# A nanobody against a DUF2283 domain: one mutation at a time

F31 is a phenylalanine on a strand of the target, a DUF2283 domain-containing protein from the Microgenomates group. Three residues of the starting nanobody, W33, N52 and Y57, all packed on it. Around F31 the target offered two other kinds of surface: greasy side chains (I11, M13, L42, F46) and acidic ones (D6, E9, D22, D23, E26, E44), with K20 as a positive charge nearby.

The nanobody met this site with all three of its CDR loops. In CDR1, R30 lay on the target's K20 despite the like charge, and K32 formed a salt bridge with the target's D23. In CDR2, Y57 also reached the target's E26 and F46, while Y59 hydrogen-bonded to E9. In CDR3, P100, F102, L103 and L104 covered the greasy surface.

Structures and outcomes alike were computed, not measured: each effect was read by comparing the interface scores that a structure prediction model gave to the variant and to the running best. Residues are numbered sequentially along each chain, not by an antibody scheme.

Target sequence: MKVHYDENEDILMIELARKKIDDSYEVDHGFVSVSEKGEPVLVEIFKASEFFKRESKVLPREIKQKFFANF

Starting nanobody sequence: QVQLVESGGGLVQAGGSLRLSCAASGSTSRIKWMGWYRQAPGKERELVAAINTGSGYTYYADSVKGRFTISRDNAKNTVYLQMNSLKPEDTAVYYCAAGPAFLLREYWGQGTQVTVSS

The two are predicted to dock like this:
Amino acid sequence: MKVHYDENEDILMIELARKKIDDSYEVDHGFVSVSEKGEPVLVEIFKASEFFKRESKVLPREIKQKFFANF
Amino acid sequence: QVQLVESGGGLVQAGGSLRLSCAASGSTSRIKWMGWYRQAPGKERELVAAINTGSGYTYYADSVKGRFTISRDNAKNTVYLQMNSLKPEDTAVYYCAAGPAFLLREYWGQGTQVTVSS
């Protein structure tokens, strides 16, 4: 699992698998991209700083501390 | 495998309008995002607007909100950028970009020049 935070766009990108993306679907706070077999490959969370203020208890502490220490 | 062709750039007076088009051709089934970047002389390339080809979700940079509108022709691989109330600081080369995810821009056009005179 690879995690990247784009500060300019305020988007958290989480690579769940190293597979080719076939399709993507809108969810409440971003998009989930899947492989041709429907396996999750990538999650993009838009307005990630605002999302983490609302959902801070559902994130692993390590990710929150590494990228969003002031939440 | 995918070609992006921009059109609609040119010279326009401040306060004017311009409409950019980007047509995608080739193996386009994996294109889930299309959008526009711009690069002014001496500046880094910046995202202007993007649209999700499935949901129609749109994104705009703060600098263009309320002035620019991105749209897509239904079932077509063509996106448009309507640029209204243009300012000299909008002067740049505008690039169409496309890819399978918002931050994964695999394909780029050659760019079209937009010049806004005062």

## 1. A101G and L103F

Judged against the running best, here the starting design, the A101G/L103F variant's hold on the target was predicted to be looser. In CDR3, A101 had made only slight contact with the target, but L103 had packed on its D6, I11 and M13, with a backbone hydrogen bond to E44. The model found no reliable placement for the new side chains. Phenylalanine's greater bulk may have suited the leucine's place poorly, but the two mutations were not separated. The starting design remained the running best.

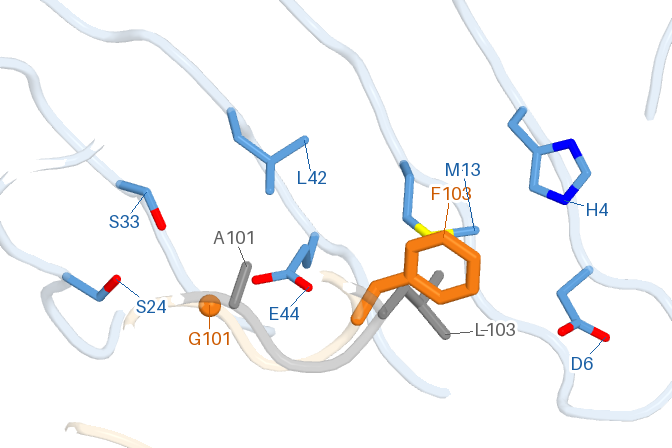
Close-up of L103F and A101G, with the old side chains in gray, the new ones in orange and the target's H4, D6, M13, S24, S33, L42 and E44 in blue. Each close-up shows one of several predicted models, with close polar atoms joined by dashes; the text follows the consensus of the predictions, so the two can differ.

## 2. F102N

Binding by the F102N variant was predicted to trail that of the running best. F102, in CDR3, had packed on the target's I11 and F46, and its backbone had hydrogen-bonded to E44. The variant's own contacts could not be read with confidence. A likely reason for the loss is that asparagine is small and polar, a weak substitute for an aromatic ring against greasy neighbors. F102 was kept.

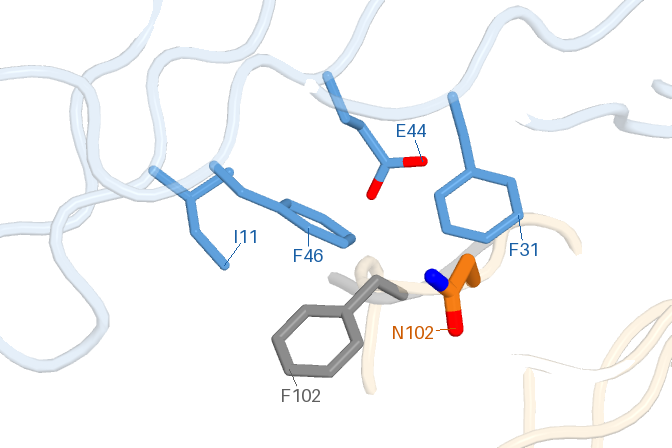
Close-up of F102N, with the target's I11, F31, E44 and F46.

## 3. N52H

Against the target, the N52H variant was predicted to perform better than the running best. N52, in CDR2, had packed on the target's F31. H52 kept that contact and added a hydrogen bond to the target's S24. Histidine probably suited the spot because it is both aromatic and polar, matching a phenylalanine and a serine at once. N52H was carried forward, and this variant became the running best.

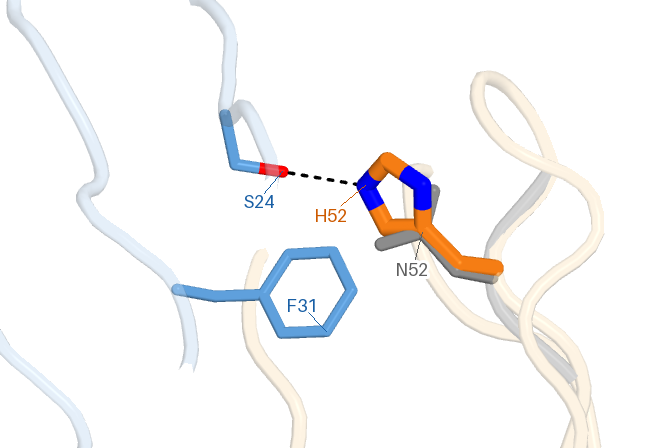
Close-up of N52H, with the target's S24 and F31.

## 4. L103Y

Judged against the running best, the L103Y variant's hold on the target was predicted to be looser. Y103 still packed on the target's D6 and M13 and kept the backbone hydrogen bond to E44, but it lost I11. Nearby, the binder's L104 also lost its contact with the target's L42. The larger, more polar tyrosine seems to have cost some greasy contact. L103 stayed.

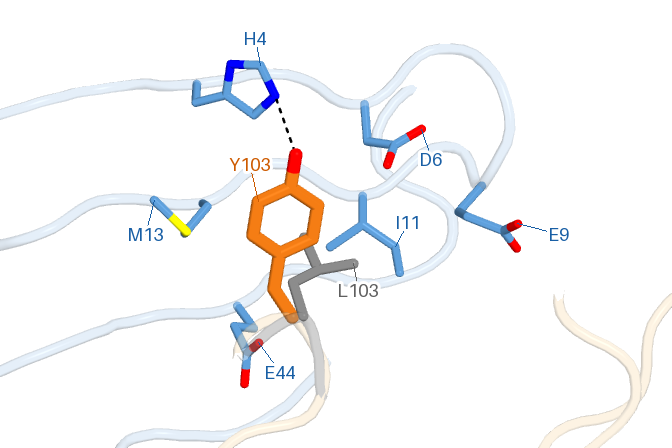
Close-up of L103Y, with the target's H4, D6, E9, I11, M13 and E44.

## 5. S29H

Binding by the S29H variant was predicted to resemble that of the running best. S29 sits in CDR1 and had no steady contact with the target; neither did H29. With nothing gained or lost at the interface, a flat result is what one would expect. The mutation was not carried forward.

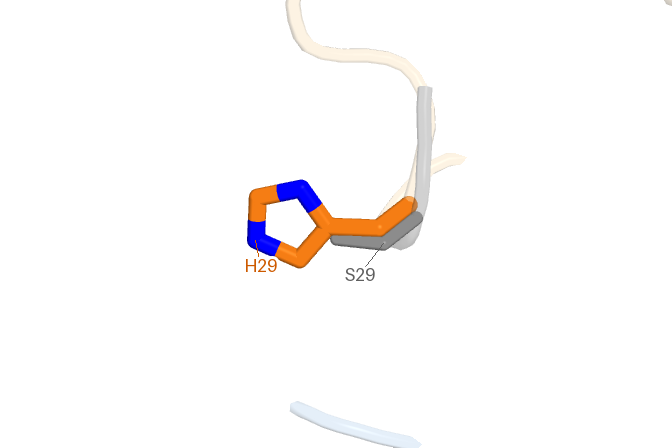
Close-up of S29H, where no target residue is close enough to be drawn.

## 6. Y57V and P100S

Against the target, the Y57V/P100S variant was predicted to perform far worse than the running best. Y57, in CDR2, had packed on the target's E26, F31 and F46; P100, in CDR3, had packed on I21. No trustworthy pose emerged for the replacements. Valine lacks tyrosine's ring and much of its size, which may have mattered beside two phenylalanines, but the share owed to P100S is unknown. Both original residues stayed.

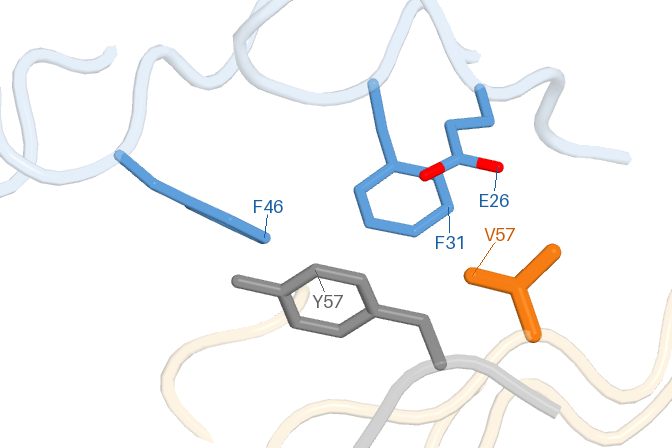
Close-up of Y57V, with the target's E26, F31 and F46.

## 7. Y57L and A101L

Judged against the running best, the Y57L/A101L variant's hold on the target was predicted to be much looser. Y57 again gave up its place against the target's E26, F31 and F46, while A101 had only grazed I21, S33, L42 and E44. The new contacts were too uncertain to interpret. Leucine is greasy but not aromatic, a plausible weakness at position 57, though the larger side chain at 101 could also have contributed. Neither mutation was kept.

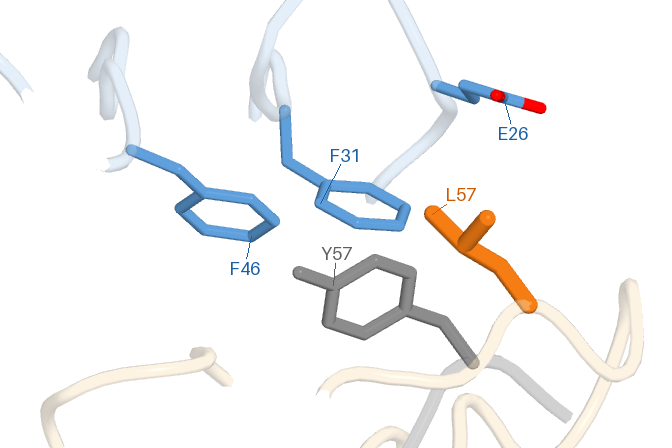
Close-up of Y57L, with the target's E26, F31 and F46.

## 8. K32R and Y59P

Binding by the K32R/Y59P variant was predicted to surpass that of the running best by a wide margin. R32 kept the packing and salt bridge that K32 had made with the target's D23, and its side chain added a hydrogen bond to the backbone of D22. P59 lost the hydrogen bond Y59 had made to the target's E9. Elsewhere, the binder's S55 gained packing and a hydrogen bond with E26. Arginine's positive charge suits this acidic corner, but the pair was tested together, so neither mutation can claim the gain. Both were carried forward with N52H, making a new running best.

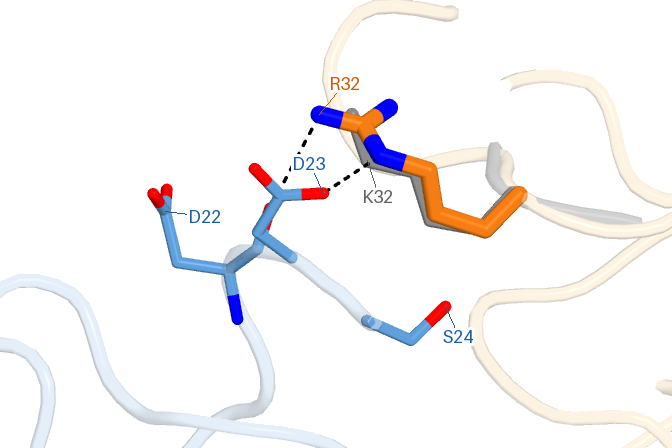
Close-up of K32R, with the target's D22, D23 and S24.

## 9. L103P and L104N

Against the target, the L103P/L104N variant was predicted to perform far worse than the running best. L103 had packed on the target's D6, I11 and M13, and L104 on L42. The variant had no dependable pose. Asparagine puts polarity where a greasy side chain had met L42, and proline is smaller than leucine; either change could have hurt. Both leucines stayed.

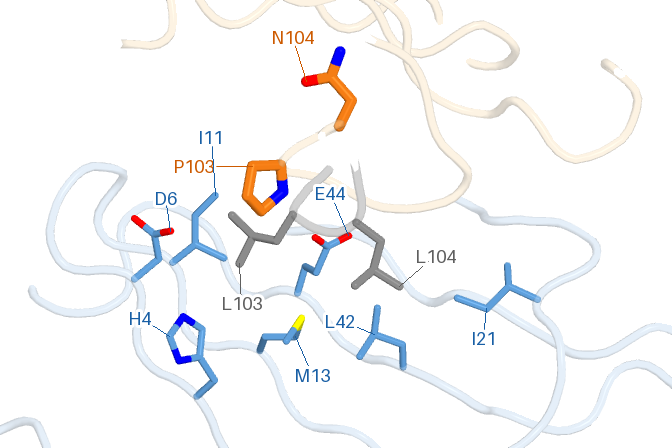
Close-up of L103P and L104N, the variant laid onto the earlier design's pose, with the target's H4, D6, I11, M13, I21, L42 and E44.

## 10. L103Y

Judged against the running best, the L103Y variant, now retested in the improved design, was predicted to have a much looser hold on the target. Y103 lost the target's I11 but gained packing on H4 and a hydrogen bond to D6, keeping the backbone one to E44. The binder's R105 gained a salt bridge with the target's E9, while L47 lost its packing there. On paper that looks like a fair exchange, so the contacts do not explain so large a drop. L103 stayed.

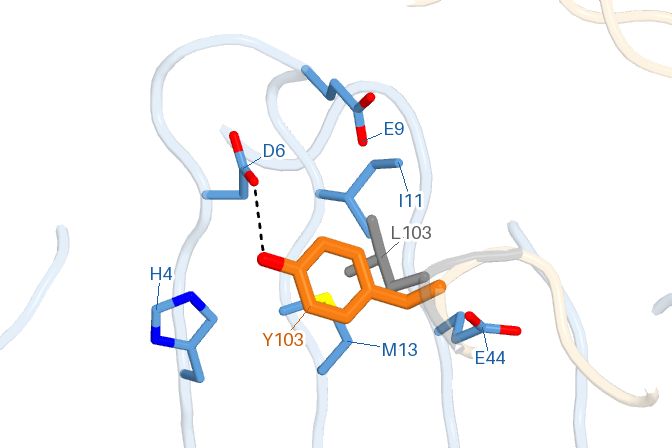
Close-up of L103Y, with the target's H4, D6, E9, I11, M13 and E44.

## 11. S55R and P100N

Binding by the S55R/P100N variant was predicted to trail that of the running best by a wide margin. S55, in CDR2, had packed on and hydrogen-bonded to the target's E26, and P100 had packed on I21. The variant's contacts were not resolved with confidence. Arginine's charge should suit a glutamate, so its much greater size may have been the trouble, if position 55 was to blame at all. Neither mutation was kept.

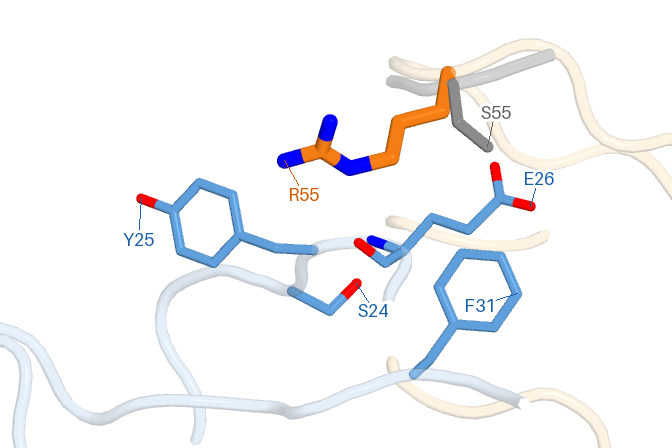
Close-up of S55R, the variant laid onto the earlier design's pose, with the target's S24, Y25, E26 and F31.

## 12. R30Q and H52I

Against the target, the R30Q/H52I variant was predicted to perform far worse than the running best. In the running best, R30 formed a salt bridge with the target's D22 while still lying against K20, and H52 held S24 and F31. The model gave no firm placement for Q30 or I52. Glutamine has no charge to offer D22, and isoleucine's side chain cannot hydrogen-bond to S24; the two losses cannot be weighed separately. R30 and H52 stayed.

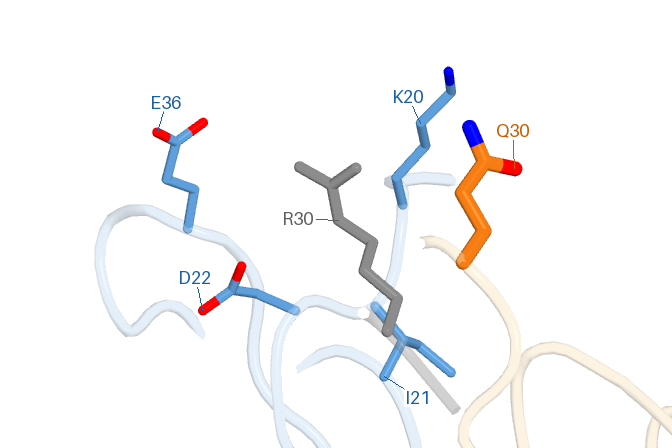
Close-up of R30Q, with the target's K20, I21, D22 and E36.

## 13. Y57W and E106D

Judged against the running best, the Y57W/E106D variant's hold on the target was predicted to be looser. W57 packed on the target's F31 and F46, just as Y57 did in the running best, and position 106, in CDR3, had no steady contact before or after. The listed contacts therefore leave the drop unexplained. Y57 and E106 stayed.

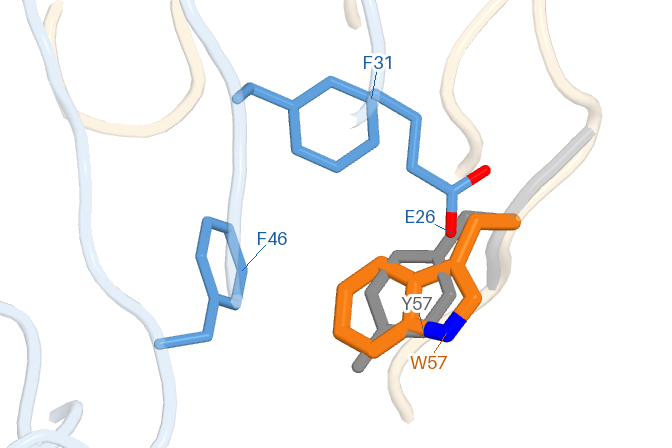
Close-up of Y57W, with the target's E26, F31 and F46.

## 14. R32I and W33T

Binding by the R32I/W33T variant was predicted to fall far short of that of the running best. I32 still packed on the target's D23 but lost the salt bridge and the hydrogen bond to D22's backbone. T33 lost W33's packing on F31 and F46. The binder's S55 also let go of E26, and R30 of its packing on D22. New contacts from F102 to F31 and from R105 to E9 did not make up for this. Losing both charge and aromatic bulk is a reasonable explanation, with the shares unknown. R32 and W33 stayed.

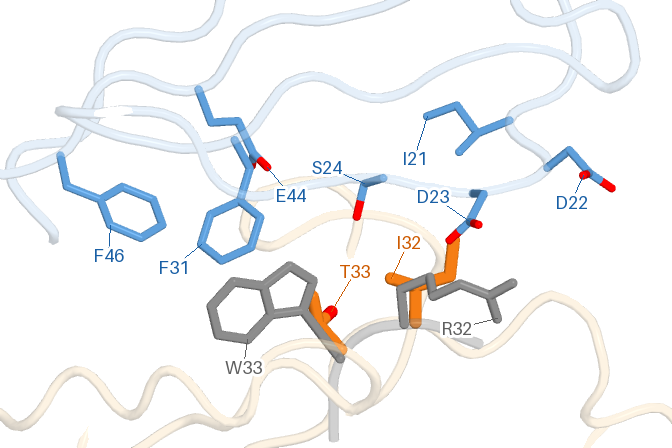
Close-up of R32I and W33T, with the target's I21, D22, D23, S24, F31, E44 and F46.

## 15. W33M

Against the target, the W33M variant was predicted to perform worse than the running best. This time W33 changed alone. M33 had no steady contact with the target, so the packing on F31 and F46 was gone. The binder's F102 shifted onto F31 but gave up E9 and I11, and R105 gained a salt bridge with E9. Methionine is greasy but smaller than tryptophan and not aromatic, which probably left the two phenylalanines poorly covered. W33 stayed.

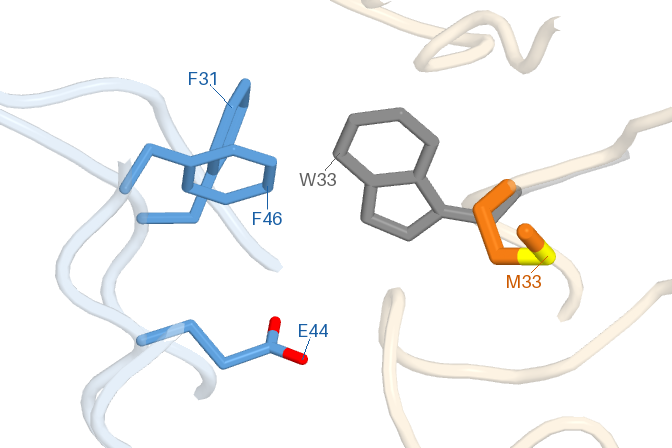
Close-up of W33M, with the target's F31, E44 and F46.

## 16. R30W and Y57I

Judged against the running best, the R30W/Y57I variant's hold on the target was predicted to be much looser. R30 had bridged to the target's D22, and Y57 had packed on F31 and F46. No clear pose was found for either new side chain. Tryptophan carries no charge for D22, and isoleucine has no ring for the phenylalanines, so either swap may have contributed. R30 and Y57 stayed.

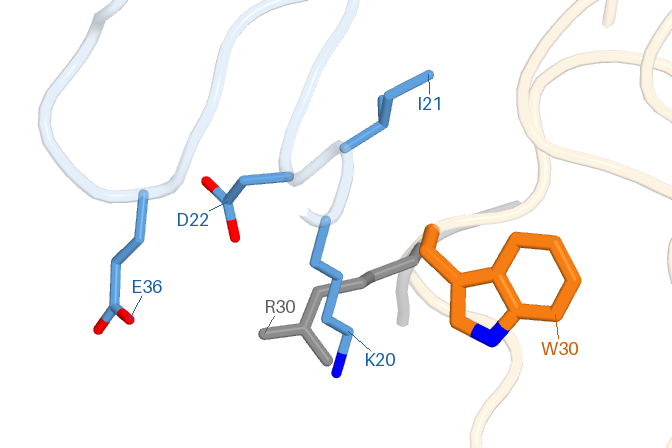
Close-up of R30W, with the target's K20, I21, D22 and E36.

## 17. R32H

Binding by the R32H variant was predicted to resemble that of the running best. H32 lost the salt bridge with the target's D23 but kept the hydrogen bond to D22's backbone and packed on both aspartates. The retained polar contact may have offset the lost bridge. R32 stayed.

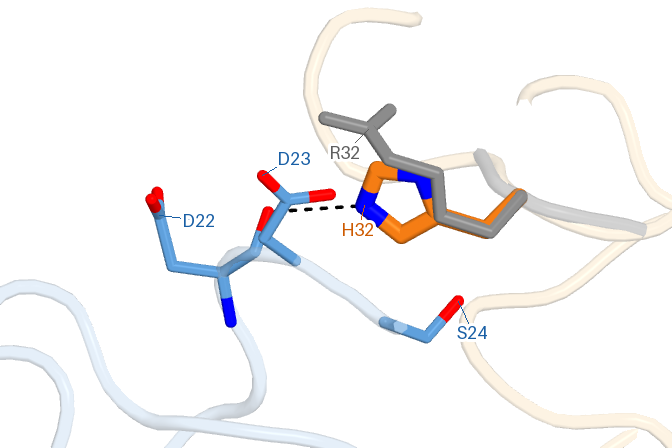
Close-up of R32H, with the target's D22, D23 and S24.

## The final design

The overall best was the variant carrying N52H, K32R and Y59P, predicted to bind far better than the starting design, with a confidently modelled interface.

Final nanobody sequence: QVQLVESGGGLVQAGGSLRLSCAASGSTSRIRWMGWYRQAPGKERELVAAIHTGSGYTPYADSVKGRFTISRDNAKNTVYLQMNSLKPEDTAVYYCAAGPAFLLREYWGQGTQVTVSS

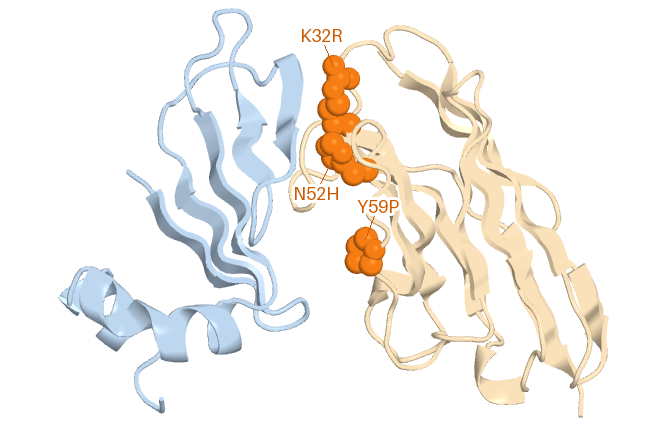
The whole final complex, with the target in pale blue, the binder in pale orange and the side chains that differ from the start as orange spheres.

## What this target wants from a binder

The predictions favor aromatic side chains over the target's F31 and F46. W33 is the clearest case, since methionine alone weakened the design. Tyrosine at 57 outlasted valine, leucine, isoleucine and tryptophan, though each came with a second mutation. Position 52 favors histidine, which serves F31 and S24 together.

On the greasy side, F102 should stay aromatic and L103 should stay leucine: tyrosine at 103 lost ground twice on its own. L104, P100 and S55 are best left alone, though their replacements were tested only in pairs.

Facing D22 and D23, the predictions favor polar side chains that can hydrogen-bond. At 32, arginine and histidine fared alike, so a full salt bridge there may not be essential. R30's positive charge looks worth keeping, on paired evidence only. Position 59 apparently tolerates losing its hydrogen bond to E9, and position 29 seems free to vary.

What to avoid, then, is small or polar replacements against the phenylalanines and greasy residues, extra bulk at 103, and uncharged replacements at 30. Whether any of these designs binds in reality remains unknown.